The target was BrnT from Akkermansia glycaniphila, the ribonuclease toxin of a type II toxin-antitoxin system.

Target sequence: MELDLQQLVFDPVRYTPQEIEECFEDPFGIRLMPDDVAWTKDARYFCLAKTLKGRPLLIVYWSNGKTARVVGIREMTDAEQHYYNRKHADI

Starting 92-residue minibinder: SLRLILRELRKYYEELMKAKDVDAAFQRAFNYLARAIAENIDPNLSEKEKNRYAIEVFTVLFAIFDARDKGKYKKAERLFEELLEEVKKLVN

The two are predicted to dock like this:
């Protein structure tokens, strides 16, 4: 899935395109999307992942299955990190 | 409709509170809420508002998961009431 970062309104000092790409390549990354509502205009998907340096991010994106357009980024909360860590404890 | 969504969310919440498999119950709640939002989002909101409110809703949902997983049931109930208020901002 290709990233479309051309429409992202973000502070490049705070979140870089490289960090976003690293999150989507995180082998332990969790992509949360409803199975039944994929690819609608108003669907929002969530990626909980870490950069290569271990920065835990939440990325909100839209996707048509071929490209992902990022619409929001922030650090994971403690609750989200707990969820991320639990999922990988079972691997 | 909004009333139906809020009623269904309480059912998913109650299941999450009772569940033996917390992760599966959370995934079902997540899937329902994500679908309900995508199908019922308020069309009068700007794209920026849609994104902000969606992030707020799911932030609270993950906090409910965390509270449930840690056995903090009174906290989970307060967070569930907050979840309903956040959903009202996003869904018409």
């Amino acid at each position: 899935m290709e990233l479309d970062l051309q429409q992202l309104v973000f502070d490049p000092v705070r979140y870089t395109p490289q960090e976003i790409e690293e999150c989507f390549e995180d082998p332990f990354g969790i992509r949360l999307m409803p199975d039944d509502v994929a690819w609608t205009k108003d669907a929002r998907y969530f990626c909980l992942a870490k950069t290569l340096k271990g920065r835990p991010l939440l990325i909100v994106y839209w996707s048509n299955g071929k490209t992902a357009r990022v619409v929001g980024i922030r650090e994971m909360t403690d609750a989200e990190q707990h969820y991320y860590n639990r999922k990988h404890a079972d691997i | 409709s909004l009333r139906l969504i809020l009623r269904e969310l309480r059912k998913y919440y109650e299941e999450l509170m009772k569940a033996k498999d917390v992760d599966a119950a959370f995934q079902r709640a997540f899937n329902y809420l994500a679908r309900a939002i995508a199908e019922n989002i308020d069309p009068n909101l700007s794209e920026k508002e849609k994104n902000r409110y969606a992030i707020e809703v799911f932030t609270v949902l993950f906090a409910i998961f965390d509270a449930r997983d840690k056995g903090k049931y009174k906290k989970a109930e307060r967070l569930f009431e907050e979840l309903l208020e956040e959903v009202k901002k996003l869904v018409n």

The site on the target comprised a largely hydrophobic sheet surface (L32, F46, L48, L58, V60, V71 and R74), neighboring loops bearing P34, D35, D42 and R44, and a helix presenting A79, E80, H82, Y83 and R86. The binder met it mainly with its second and third helices, placing F26, F30, F58 and F62 in the middle and charged residues around the edges. All structures and effects on binding were computed with a model, not measured. Each mutant was built on, and compared with, the best design at that point, termed the current lead.

The mutant F30V/F62K was disfavored by the calculation. Binder F30, in helix 2, had rested against target L32 and F46, whereas valine only grazed F46. In helix 3, lysine kept the contacts of F62 with target E80 and Y83 but lost L32 and L48. Reduced hydrophobic cover or a partly buried charge could have been responsible, but the two substitutions were not separated.

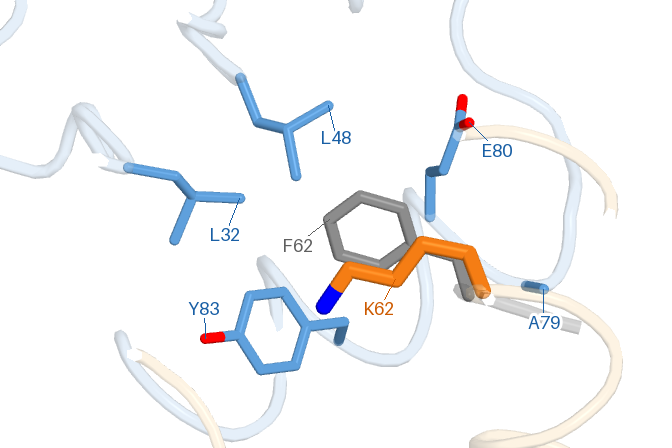
F62K near target L32, L48, A79, E80 and Y83, with the old side chain in gray, the new one in orange and target residues in blue. Dashes in these pictures mark polar contacts in a single prediction; the text follows the consensus of the predictions, so the two can differ.

A38M/T59V was predicted to bind far more weakly. Methionine in helix 2 added target V37 to the existing contact with A43. In helix 3, T59 had formed a hydrogen bond with target R74, which valine, similar in size but lacking a hydroxyl, could not make. Leaving that arginine without its partner was a plausible cost, although the bulkier methionine may also have contributed.

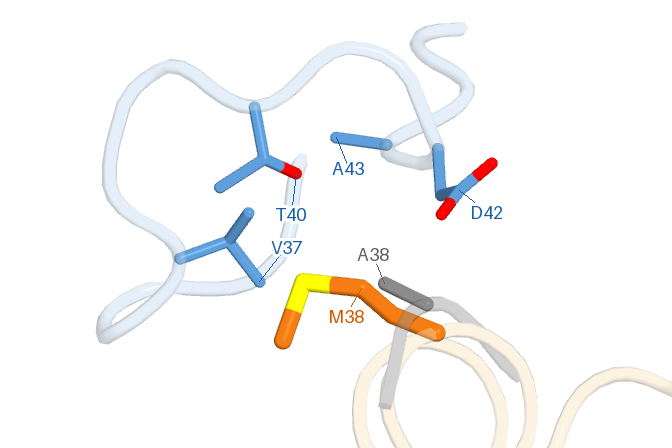
A38M beside target V37, T40, D42 and A43.

The calculation favored A34F, which became the current lead. Alanine at this helix 2 position had touched target P34, and phenylalanine reached F46 as well. Binder F58 also gained contacts with target L32 and L48, and binder D23 formed a salt bridge with target K87. The ring probably filled spare room beside the sheet, extending the hydrophobic core of the interface.

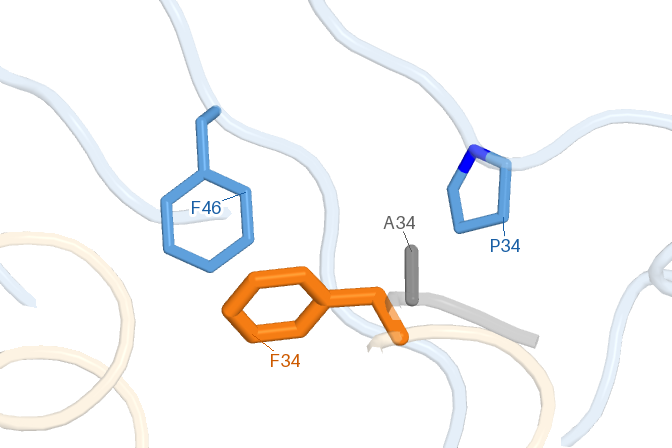
A34F with target P34 and F46.

Weaker binding was predicted for A54F. The helix 3 alanine had lain just within reach of target R44 and F46. Phenylalanine pressed against R44, while binder I41 lost its contact with target D42 and binder K50 lost its salt bridge to the same residue. A large ring here seemed to disturb the polar edge of the site.

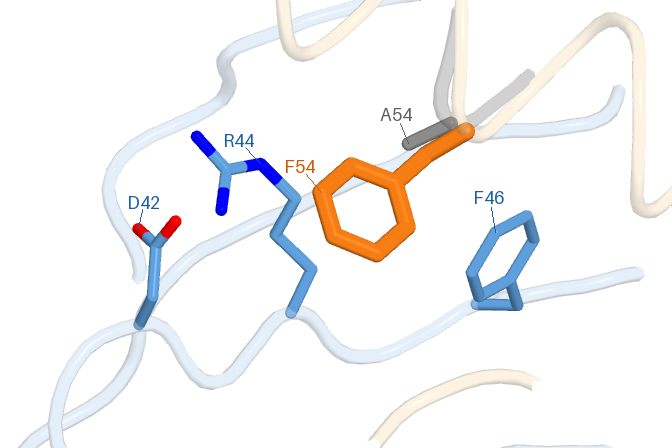
A54F with target D42, R44 and F46.

K48E was disfavored by the calculation. Neither residue at this helix 3 position made lasting contact with the target, yet binder F30 and F34 both lost touch with target F46, and the salt bridge from binder D23 to target K87 disappeared. Any effect of the charge reversal was presumably indirect.

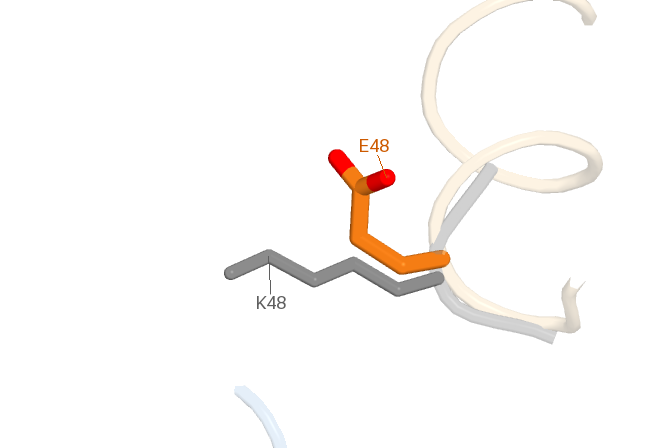
K48E, with no target residue close enough to be drawn.

The mutant N31G/A54R was predicted to bind more weakly. Binder N31, in helix 2, had hydrogen-bonded to target D35, whereas glycine merely brushed M33 and P34. Arginine at position 54 brought a positive charge close to target R44 and, as with phenylalanine there, binder I41 lost contact with target D42. The missing hydrogen bond, the poor helix propensity of glycine and charge repulsion were all possible causes.

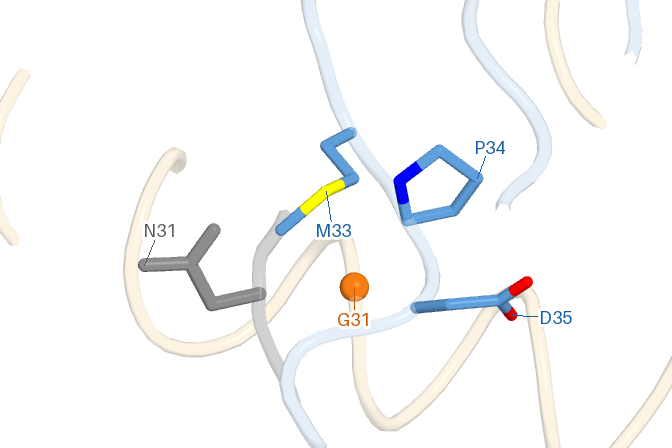
N31G beside target M33, P34 and D35.

F62M/A63E was predicted to bind more tightly and became the current lead, retaining F34. Methionine preserved the contacts with target E80 and Y83 but gave up L32 and L48, while position 63 stayed only marginally in touch with target A79. Binder R35 gained a hydrogen bond to the backbone of target D35. A flexible, uncharged side chain may have fitted the target helix more comfortably than the ring, but the contacts did not clearly explain the gain, and neither substitution was tested alone.

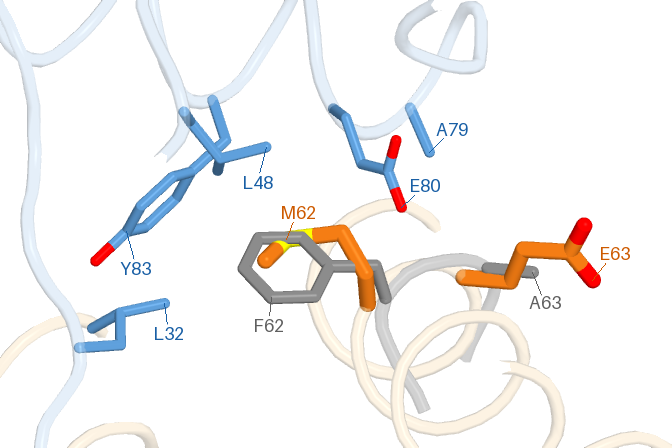
F62M/A63E with target L32, L48, A79, E80 and Y83.

The calculation disfavored S1H/F58H. The N-terminal residue stayed clear of the target in both forms. F58, in helix 3, had been surrounded by target L32, F46, L48, L58 and E80. Histidine kept F46 and L58 and hydrogen-bonded to E80, but no longer reached L32 or L48. The smaller, more polar ring was the likelier cause, suggesting that a hydrogen bond was a poor exchange for hydrophobic packing in this pocket.

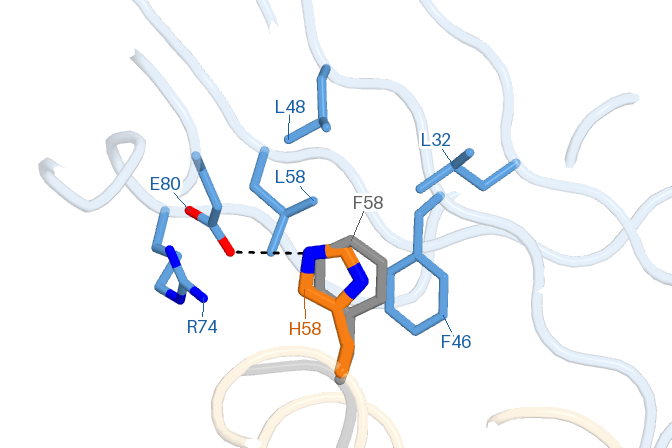
F58H among target L32, F46, L48, L58, R74 and E80.

For V57I, the prediction was weaker binding. This helix 3 residue had no persistent target contact before or after. In helix 2, however, binder D23 lost its salt bridge with target R86, and binder F26 and F30 lost contact with target Y83 and L32, respectively. The extra methyl group may have altered how the binder's helices sat together.

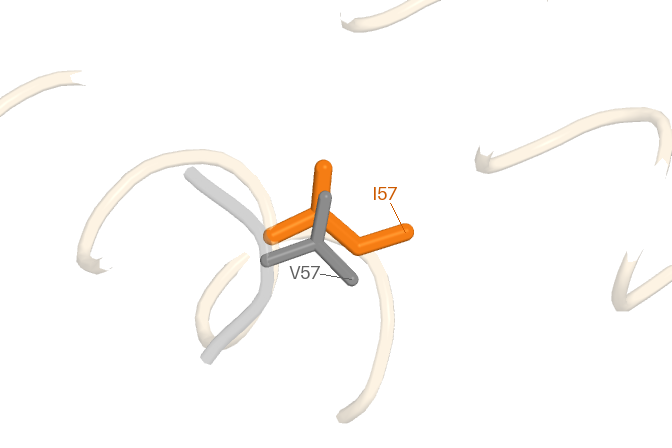
V57I, with no target residue near enough to be shown.

K50S/D69S was disfavored by the calculation. It removed salt bridges at opposite ends of helix 3, from binder K50 to target D42 and from binder D69 to target R86. S50 hydrogen-bonded to target R44 instead, while S69 hardly reached H82 or R86, and binder F30 lost contact with target M33, P34 and F46. The charge pairs probably helped to seat the binder, though their separate contributions were unresolved.

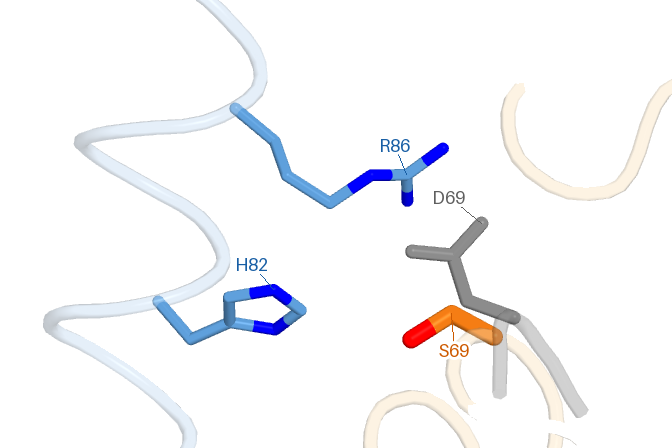
D69S with target H82 and R86.

I55M/D69E left predicted binding about the same, and the current lead was kept. Methionine in helix 3 maintained the contacts of isoleucine with target V60 and R74 and added G72. Glutamate preserved the salt bridge with target R86. Each substitution conserved the chemistry of its position, which probably accounted for the tolerance.

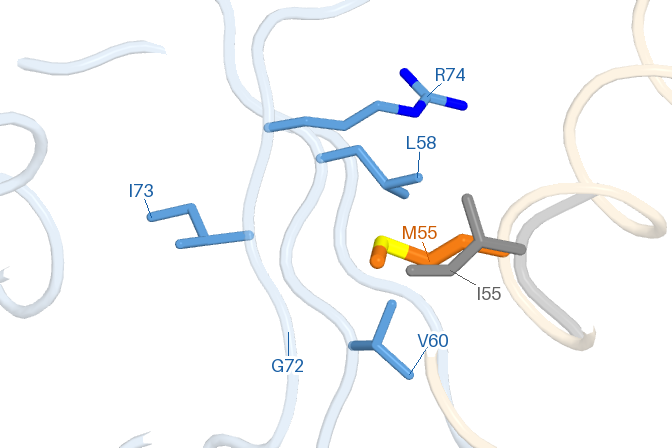
I55M near target L58, V60, G72, I73 and R74.

The calculation made little distinction between M62I/E63R and the current lead. Isoleucine touched target E80 and Y83, as methionine had, and also A79, which position 63 still only skimmed. Tolerance of this charge reversal suggested that the earlier gain had not depended on an acidic residue at 63, and that either aliphatic side chain could serve at 62.

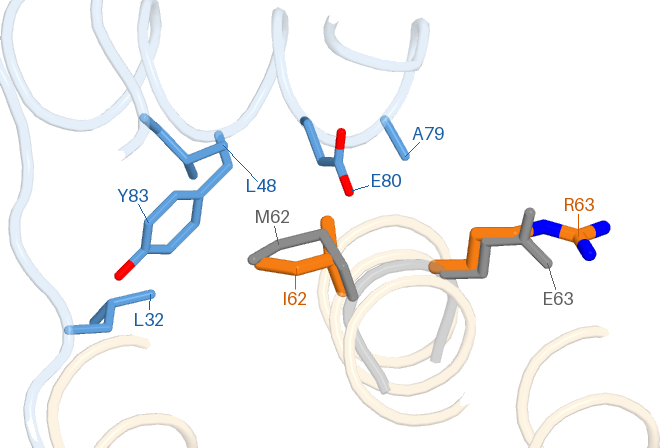
M62I/E63R with target L32, L48, A79, E80 and Y83.

D69E alone was neither favored nor disfavored. The longer side chain still lay against target R86 and formed the salt bridge, so the exact reach of the carboxylate appeared unimportant.

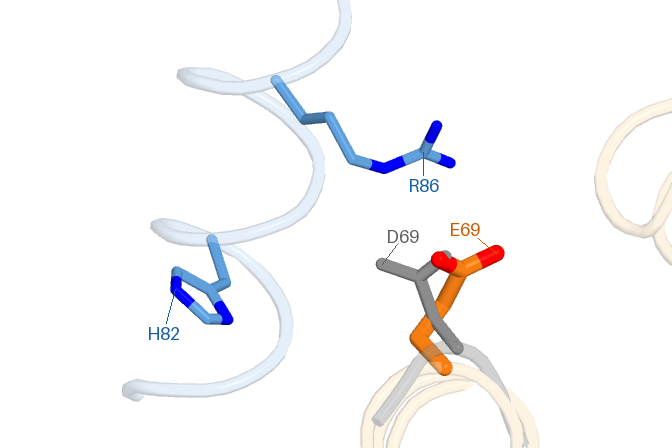
D69E with target H82 and R86.

Predicted binding was essentially unchanged for E39D/I55M. Position 39, in helix 2, did not engage the target with either acid, and methionine again contacted target V60, G72 and R74. The salt bridge between binder E47 and target R44 was lost without evident penalty.

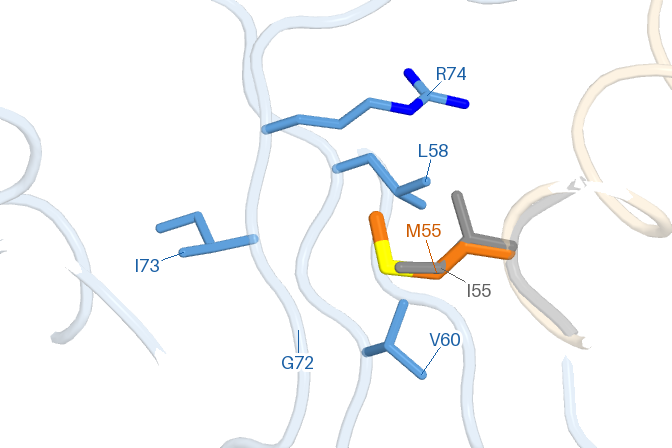
I55M beside target L58, V60, G72, I73 and R74.

On its own, I55M was predicted to bind about as tightly as the current lead. Methionine retained target V60 and R74 and this time reached L58. Isoleucine apparently already covered this part of the sheet adequately.

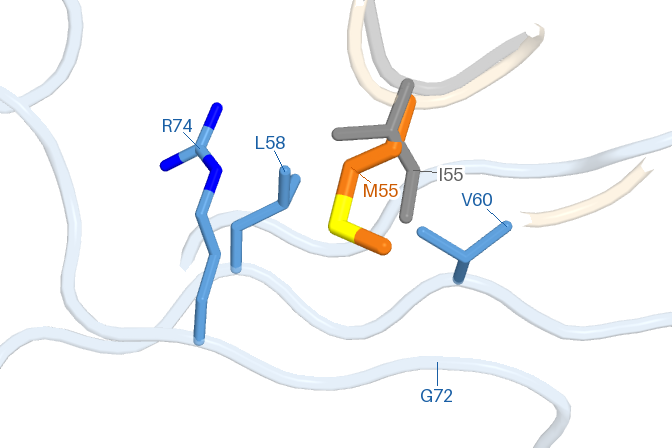
I55M with target L58, V60, G72 and R74.

E39K made no appreciable difference to the calculation. Lysine, like glutamate, formed no stable contact with the target. The hydrogen bond from binder R35 to the backbone of target D35 disappeared, as it had in several other neutral mutants, and so seemed dispensable.

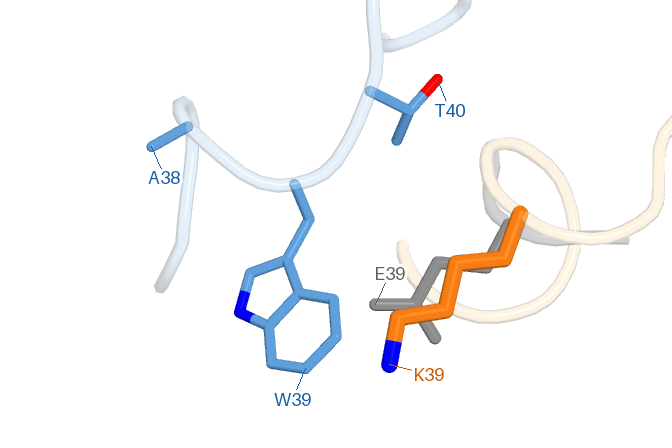
E39K near target A38, W39 and T40.

The mutant A54S/D66E was likewise neutral in the calculation. Serine, like alanine, only grazed target R44 and F46, consistent with a preference for small residues at 54. Further along helix 3, glutamate added target H82 to the contact with A79, and binder F65 also reached H82, with no predicted benefit.

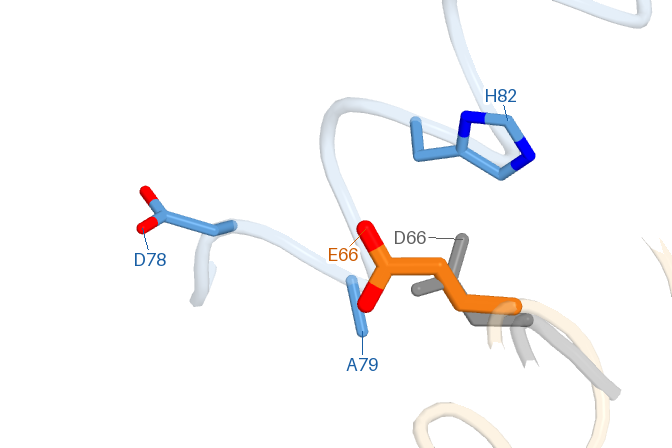
D66E with target D78, A79 and H82.

The best design overall was therefore A34F/F62M/A63E, which had a confidently modelled interface and was predicted to bind more tightly than the starting design.

Final sequence: SLRLILRELRKYYEELMKAKDVDAAFQRAFNYLFRAIAENIDPNLSEKEKNRYAIEVFTVLMEIFDARDKGKYKKAERLFEELLEEVKKLVN

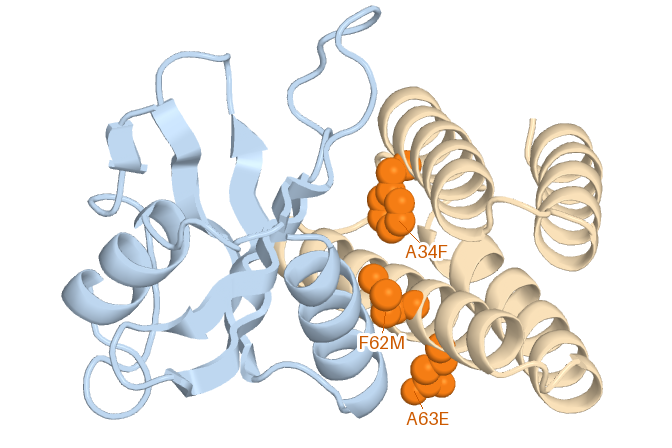
The final complex, with the target in pale blue, the binder in pale orange and the side chains that differ from the start as orange spheres.

Taken together, the predictions favored a binder that covered the target's sheet around L32, F46 and L48 with large hydrophobic rings, supplied by binder F30, F34 and F58. Of these, only F34 was supported by a single substitution. Methionine or isoleucine was suitable at binder position 55, over target V60, and at 62, against target E80 and Y83. Around this core, the favored designs kept polar partners for the target's charges: binder N31 for target D35, K50 for D42, T59 for R74, and aspartate or glutamate at 69 for R86. The evidence that these partners mattered came from double mutants and was correspondingly less certain.

The predictions argued against bulky or positive side chains at binder position 54, beside target R44, against smaller or more polar residues in the aromatic core, and most strongly against combining a larger residue at 38 with loss of the hydroxyl at 59. Binder positions 39, 63 and 66 tolerated the alternatives tried, whereas K48E and V57I were disfavored despite making no direct contact with the target.